# Changing a minibinder against a DUF4259 protein

A phenylalanine near the end of a helix is the most distinctive residue of this site on the target, a DUF4259 domain-containing protein from Myxococcota. Around it lie prolines, small residues and several acidic side chains. The binder is a helical miniprotein of 68 residues. All structures and binding effects described here are computed predictions, not measurements.

Target sequence: MRAVSVRSSERGDLRVWGTGSFENEAAMRWVEHLEDAPDLEWVVSSLDEVLELDEAGDAPDSRSASRAIAAAETVAALASEPASSLPEEVRQWCFDNPGAELDEITPRALQALGVVLGESALREIYEEAGDLDGWEAEVEGLRDRLRG

Starting binder: PEELSEEERERREARERFREQMEWMFELLERMYEHILEKGGGASEREIRAFLELLMKIIRRLIEEAAQ

Predicted complex (target, then binder):
């Protein structure tokens, strides 16, 4: 299956180069911020960003959705279910910050992913690129890993 | 060599995934242990519980693998 064809920055917001959780510029910038995070606040705030937009009746923009997916991947890794393609920087951060409070955060990650899958500008990007099914499968796979 | 079936390829891949996941869990467990030792008896109940839960998960996965 082809993931995503070459994508220009036609919409002007977010460059993606694949359907993976970290195959876009917002996720990689998110990882840069994670490297300096002393605790879970950056992870939790990224999930809450999407949840707060949903409560306000707003569909998440592509960058907020991408950050929430990256945060959810980090939660999964802390719960011993890392993606095979997890960036080394995220792997290192997880090993430097073990023993996180996952009981409260995991449900929030699952909820945030449901929002992103339902309606988000990121979903629209992959739909227009012709690989919505591939992207949905990636995100649903992440949700499965979070359910453990 | 030319007798590798799709089933054999899938089993090899599953073993590799299992080994990789076990390596991740052992590394995470070691880091939790180091955190607990650094606190010299000051580790919280939650930290100790997280360590024990991961250890039990590892043991359960090993038992399941041995049963195959």
């Amino acid at each position: 299956m082809r993931a995503v064809s070459v994508r220009s920055s036609e919409r002007g917001d977010l460059r993606v180069w694949g359907t993976g959780s970290f195959e876009n510029e917002a996720a990689m910038r998110w990882v840069e911020h994670l490297e300096d995070a002393p605790d879970l606040e950056w992870v939790v705030s990224s999930l809450d960003e999407v949840l707060e937009l949903d409560e306000a009746g707003d569909a998440p923009d592509s960058r907020s959705a991408s950050r929430a997916i990256a945060a959810a991947e980090t939660v999964a890794a802390l719960a011993s279910e890392p993606a095979s393609s997890l960036p080394e920087e995220v792997r290192q951060w997880c090993f430097d910050n073990p023993g996180a409070e996952l009981d409260e955060i995991t449900p929030r990650a699952l909820q945030a992913l449901g929002v992103v899958l339902g309606e988000s500008a990121l979903r629209e990007i992959y739909e227009e690129a012709g690989d919505l099914d591939g992207w949905e499968a990636e995100v649903e796979g992440l949700r499965d890993r979070l359910r453990g | 060599p030319e007798e590798l079936s799709e089933e054999e390829r899938e089993r090899r891949e599953a073993r590799e995934r299992f080994r990789e996941q076990m390596e991740w869990m052992f590394e995470l467990l070691e880091r939790m242990y180091e955190h607990i030792l650094e606190k010299g008896g000051g580790a919280s109940e939650r930290e100790i519980r997280a360590f024990l839960e991961l250890l039990m998960k590892i043991i359960r996965r090993l038992i399941e693998e041995a049963a195959q």

In the starting model, the binder's first helix lays W24, E27, L28 and R31 against target F95, while M32 and H35 meet target P98. From the second helix, K57 and R61 pair with target E81, and R46 with target E101. Each candidate makes one change to the best design so far and is compared with it.

## Candidate 1: L28N

Q: How does L28N look for binding?

A: Very poor; predicted binding deteriorates sharply. Binder L28, in the first helix, rests against target F95, and with asparagine the model finds no reliable placement for the binder. A small polar amide is probably a poor partner for the aromatic ring. Leucine stays.

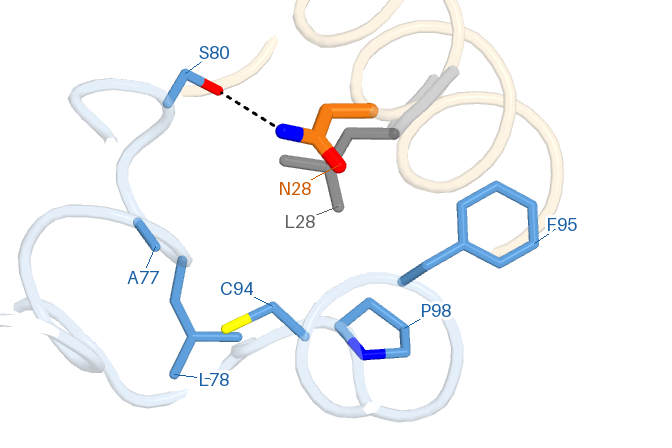
L28N near target F95 and P98, with the old side chain gray, the new one orange and target residues blue. These views use one predicted model apiece and draw its polar contacts as dashes; the text follows the consensus of the predictions, so the two can differ.

## Candidate 2: E27I

Q: How would binding shift if the binder took on E27I?

A: It would probably not shift, by the prediction. Isoleucine touches target F95 as glutamate does, suggesting that this first-helix contact needs no charge. Elsewhere, binder R46 gains a salt bridge to target E104 and binder E47 meets target A100, without evident benefit. E27 stays.

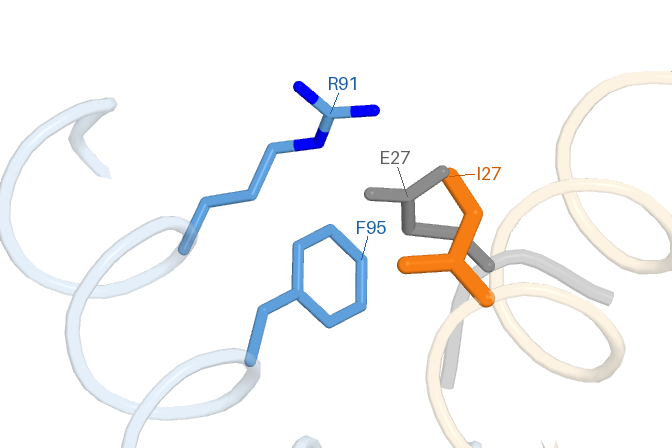
E27I beside target R91 and F95.

## Candidate 3: M32I

Q: Does M32I favour binding or disfavour it?

A: The prediction disfavours it. Binder M32 lies across the target loop at P98 and G99, whereas the variant cannot be placed with confidence. Flexible methionine may follow this loop better than shorter, branched isoleucine, and it is retained.

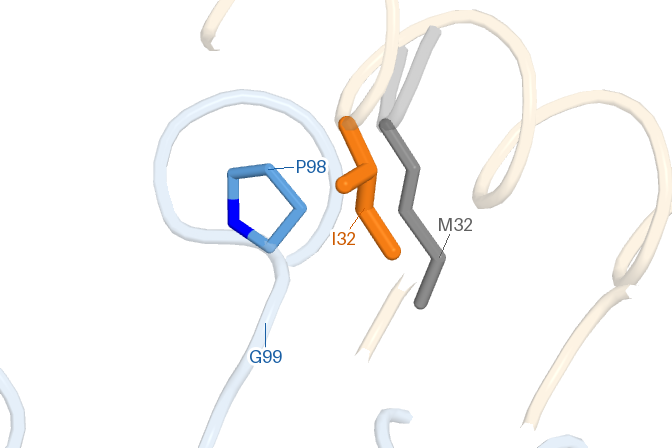
M32I beside target P98 and G99.

## Candidate 4: A50N

Q: How does A50N look for binding?

A: Poor; modelled binding deteriorates. Binder A50, in the second helix, sits against target G99, and asparagine leaves the complex uncertain. Glycine allows a close approach, so there may be little room for a larger, polar group. Alanine stays.

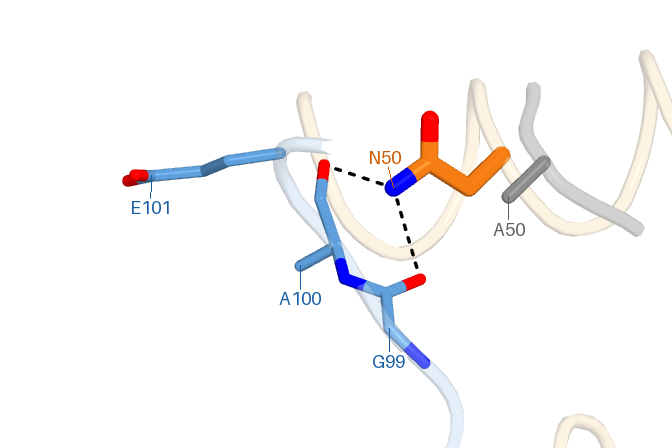
A50N near target G99, A100 and E101.

## Candidate 5: W24L

Q: How would binding shift with W24L?

A: It is predicted to weaken greatly. Binder W24 nestles among target A77, S80, P82, L86, R91, C94 and F95, and hydrogen-bonds to the A77 backbone. Leucine yields no dependable complex, probably because it cannot fill this pocket as a broad ring does. The change is dropped.

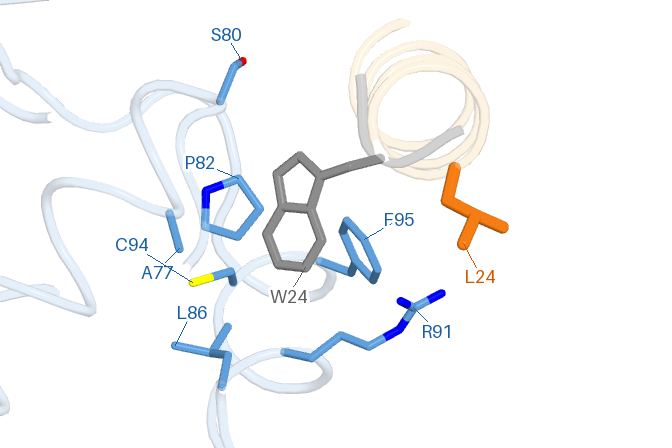
W24L laid onto the earlier design's pose, among target A77, P82, R91 and F95.

## Candidate 6: K57R

Q: Does K57R favour binding or disfavour it?

A: Disfavours it, in the model. Binder K57 forms a hydrogen bond to the backbone of target A79 and a salt bridge with target E81. Arginine keeps the charge but gives no clear docking, so lysine's compact tip may fit this spot better. K57 stays.

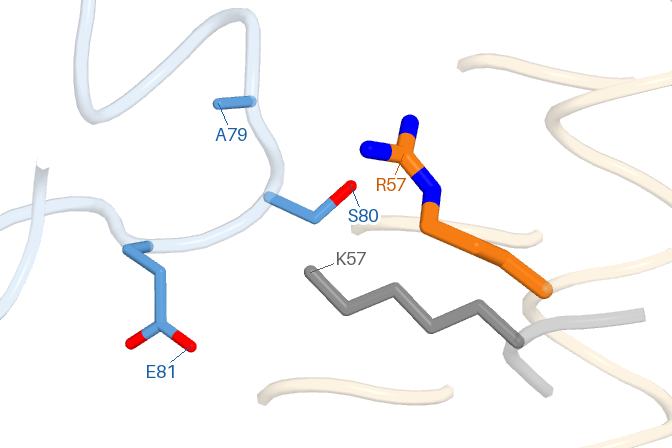
K57R beside target A79, S80 and E81.

## Candidate 7: R31L

Q: How does R31L look for binding?

A: Very poor; computed binding falls steeply. Binder R31 stretches along target F95 and P98 and pairs with target D96. With leucine, the binder's position is unresolved. Losing both reach and positive charge near an acidic residue is a plausible cause, and arginine is kept.

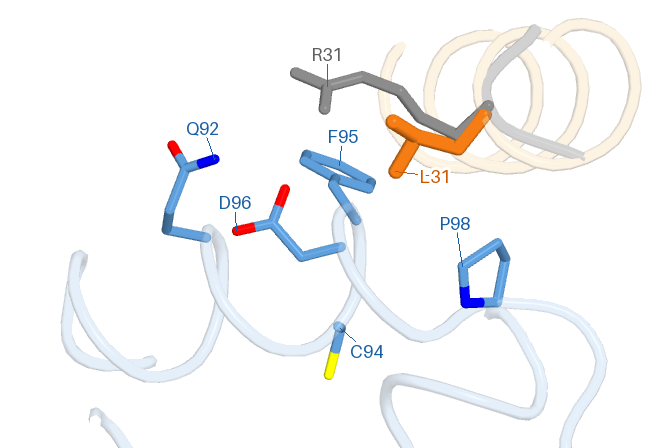
R31L laid onto the earlier design's pose, near target F95, D96 and P98.

## Candidate 8: E27D

Q: How would binding shift if the binder took on E27D?

A: It is expected to weaken. Aspartate has the charge of binder E27 but one methylene fewer, and no trustworthy complex emerges. Since isoleucine is tolerated, the contact with target F95 may depend on enough hydrocarbon surface. E27 stays.

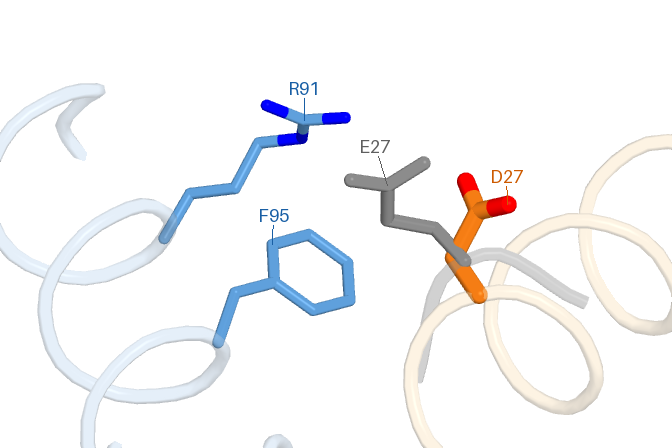
E27D beside target R91 and F95.

## Candidate 9: L28I

Q: Does L28I favour binding or disfavour it?

A: The prediction strongly disfavours it. Binder L28 touches target F95, yet its isomer gives no settled placement. Hydrophobicity alone seems insufficient: branching next to the backbone may put the bulk where it cannot fit. Leucine remains.

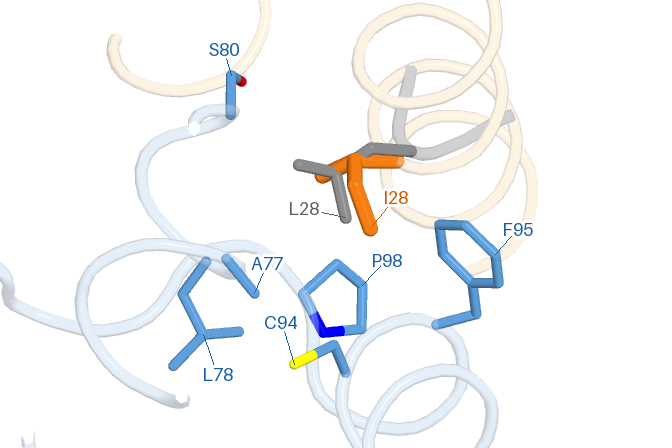
L28I laid onto the earlier design's pose, near target S80, F95 and P98.

## Candidate 10: L28E

Q: How does L28E look for binding?

A: Poor; predicted binding deteriorates. A charge replaces the nonpolar binder side chain against target F95, and the docking becomes uncertain. Leucine's particular fit again seems to matter, and it stays. The contacts do not explain why glutamate costs less than isoleucine or asparagine.

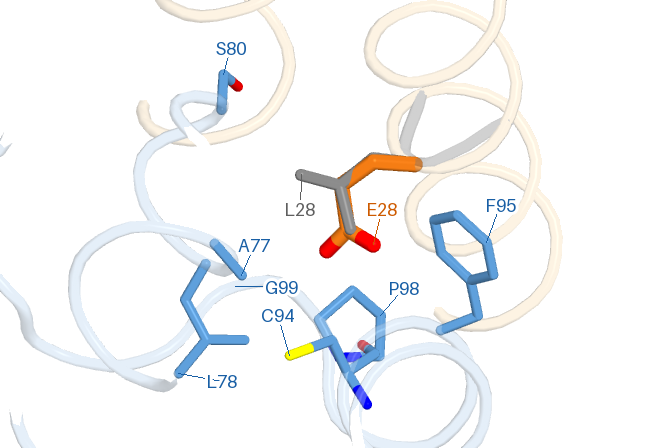
L28E laid onto the earlier design's pose, near target F95, P98 and G99.

## Candidate 11: W24I

Q: How would binding shift with W24I?

A: It would likely weaken greatly, according to the model. Isoleucine gives no reliable complex in place of binder W24's fit between target A77, P82 and F95. As with leucine, a smaller aliphatic group probably underfills the pocket. The starting design is still the best so far.

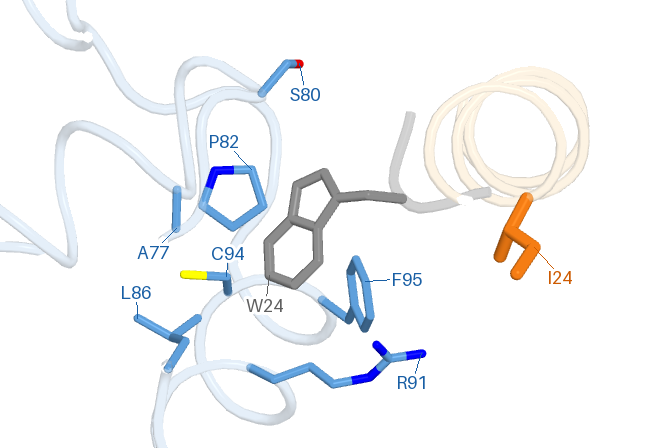
W24I laid onto the earlier design's pose, among target A77, P82, R91 and F95.

## Candidate 12: W24F

Q: Does W24F favour binding or disfavour it?

A: Favours it, by the prediction. Binder F24 keeps contact with target A77, S80, P82, R91 and F95, while giving up L86, C94 and the hydrogen bond to A77. Binder L28 now touches target S80 and binder K57 hydrogen-bonds to it, though binder R46 loses its salt bridge to target E101.

Taken with the leucine and isoleucine results, this suggests that the pocket needs an aromatic ring more than the hydrogen bond. W24F is carried forward.

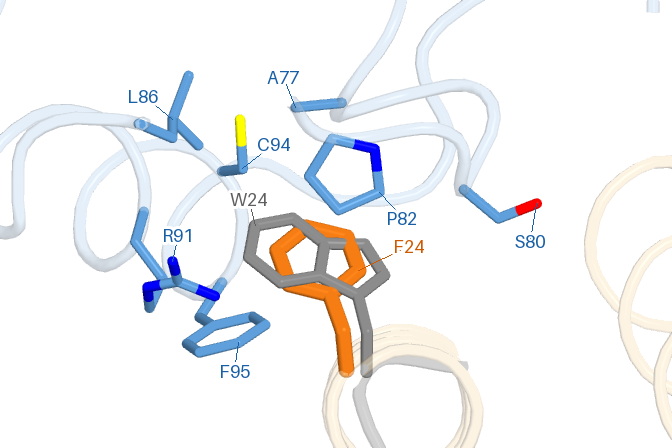
W24F among target A77, S80, P82, R91 and F95.

## Candidate 13: H35K

Q: How does H35K look for binding?

A: Promising: predicted binding improves. Binder H35 leans on target P98, whereas lysine hydrogen-bonds to that residue's backbone, perhaps because its flexible chain can reach the carbonyl. Binder R46 also regains its salt bridge with target E101, while binder F24 loses touch with target S80. The best design so far is now W24F/H35K.

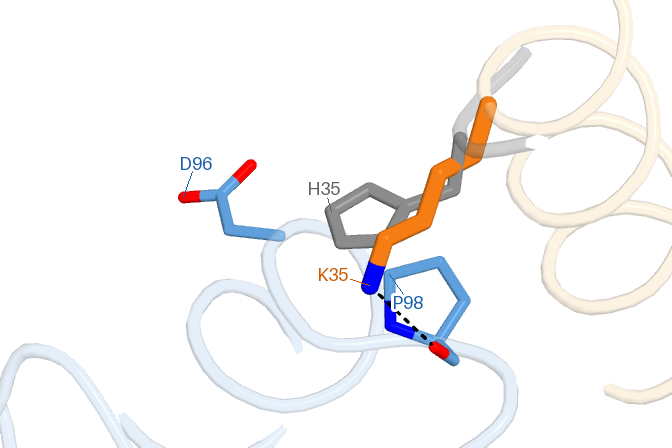
H35K beside target D96 and P98.

## Candidate 14: R31K

Q: How would binding shift if the binder took on R31K?

A: Little shift is predicted. Lysine still lies along target F95 and P98, but lacks binder R31's salt bridge to D96 and the hydrogen bond it now makes to the F95 backbone. Given the leucine result, a long, positively charged chain may matter more than those particular bonds. R31 stays.

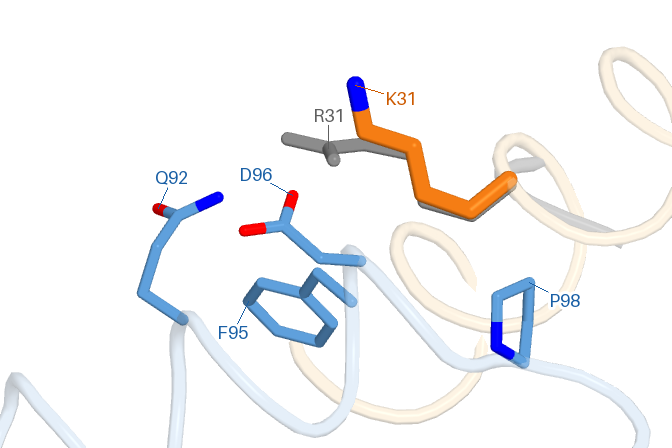
R31K near target F95, D96 and P98.

## Candidate 15: L37E

Q: Does L37E favour binding or disfavour it?

A: Disfavours it, in the model. Neither side chain at this first-helix position steadily touches the target, yet binder L28 loses contact with target F95. The effect is presumably indirect, with the new charge perhaps disturbing how the binder's helices sit. L37 is kept.

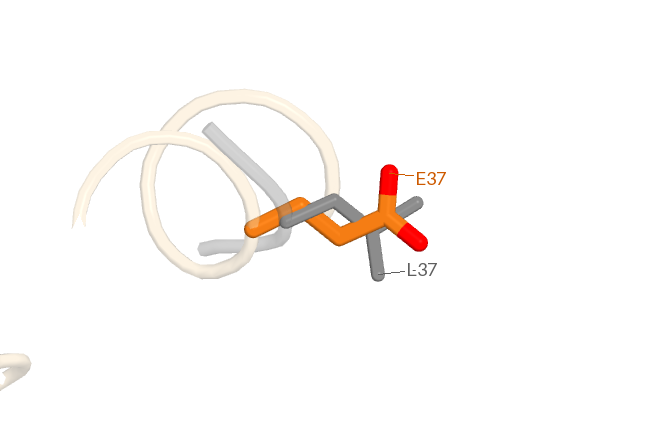
L37E, with no target residue close enough to be drawn.

## Candidate 16: E27N

Q: How does E27N look for binding?

A: Very poor; computed binding deteriorates markedly. Binder E27 rests on target F95, and asparagine gives no convincing complex. Like aspartate, it may be too short and polar to cover the ring, though the contacts leave its larger penalty unexplained. E27 stays.

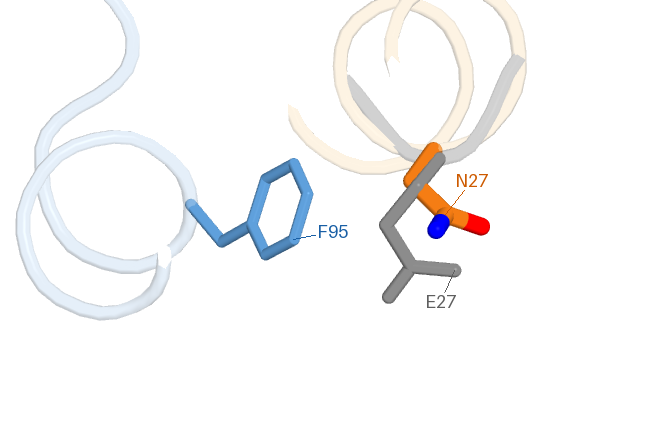
E27N beside target F95.

## Candidate 17: M25R

Q: How would binding shift with M25R?

A: It is predicted to strengthen. Binder M25, in the first helix, simply touches target S80. Arginine keeps that contact, hydrogen-bonds to the S80 backbone and forms a salt bridge with target E81, so its charged tip probably suits this polar loop better. Binder Q21 gains a hydrogen bond to target E81, while binder K35 loses its own to target P98. M25R joins W24F/H35K.

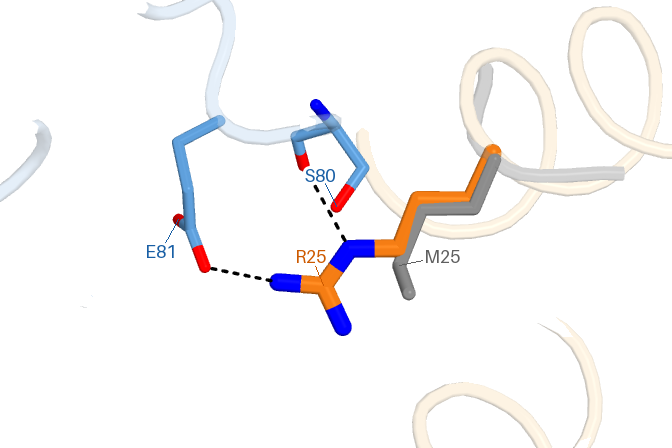
M25R beside target S80 and E81.

## Candidate 18: L55Q

Q: Does L55Q favour binding or disfavour it?

A: The model strongly disfavours it. Binder L55, in the second helix, makes no lasting target contact, yet glutamine leaves the complex poorly defined. Leucine may support the binder's own hydrophobic packing, which a polar amide could loosen. L55 stays.

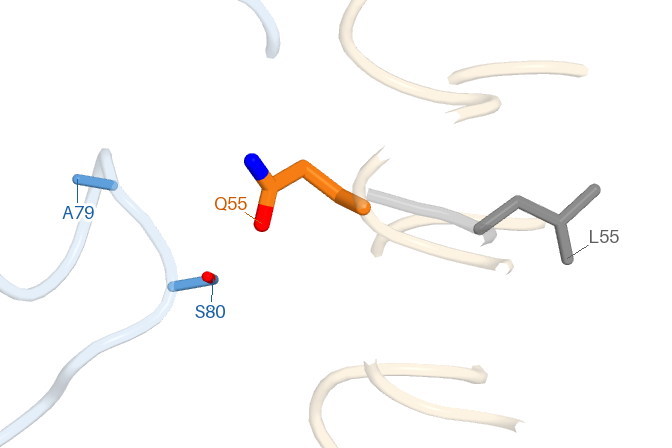
L55Q laid onto the earlier design's pose, with target A79 and S80.

## Candidate 19: R31K

Q: How does R31K look for binding with M25R in place?

A: Unremarkable, with predicted binding about unchanged. Lysine again preserves the packing against target F95 and P98 without arginine's bonds to D96 and the F95 backbone. Those bonds again appear dispensable, but the change offers no clear gain and R31 stays.

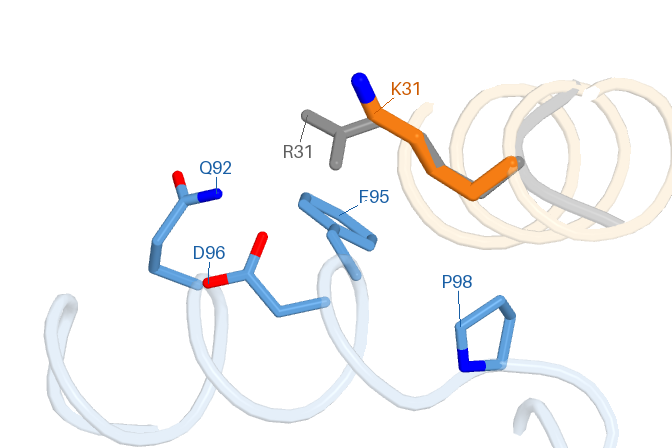
R31K near target Q92, F95, D96 and P98.

## The design with W24F/M25R/H35K

The best design overall carries W24F/M25R/H35K. It is predicted to bind far better than the starting design, and its interface is modelled with confidence.

Final binder: PEELSEEERERREARERFREQMEFRFELLERMYEKILEKGGGASEREIRAFLELLMKIIRRLIEEAAQ

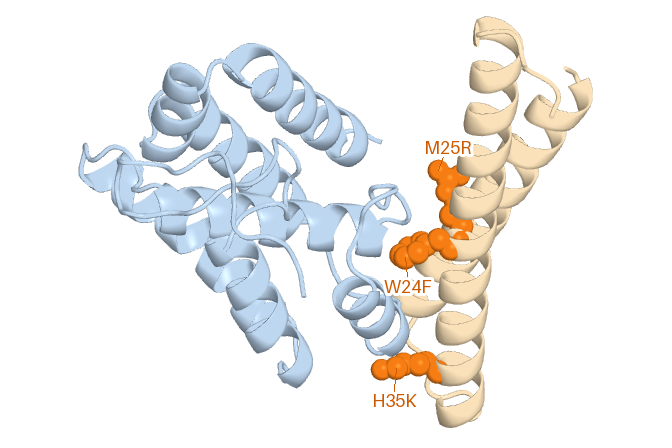
The whole final complex, with the target pale blue, the binder pale orange and side chains that differ from the start as orange spheres.

## What this target wants from a binder

Around target F95, the predictions favour closely matched shapes. Binder position 24 needs an aromatic ring, with phenylalanine the best tried. Position 28 prefers leucine, which in the final model lies against target S80 and P98. Position 27 accepts glutamate or isoleucine, and position 31 a long, positive arginine or lysine.

At the flanking loops, the predictions favour positive side chains that can reach acidic groups and backbone carbonyls. Binder R25 and K57 engage target S80 and E81, and binder Q21 also bonds to E81. Binder K35 and R46 meet the target loop from P98 to E101, alongside the binder's flexible M32.

The predictions argue against aliphatic replacements at binder positions 24 and 31, short polar residues at 27, polar ones at 28 and asparagine in place of A50. Even the conservative-looking L28I, M32I and K57R weaken modelled binding. So do polar replacements for binder L37 and L55, although neither steadily touches the target.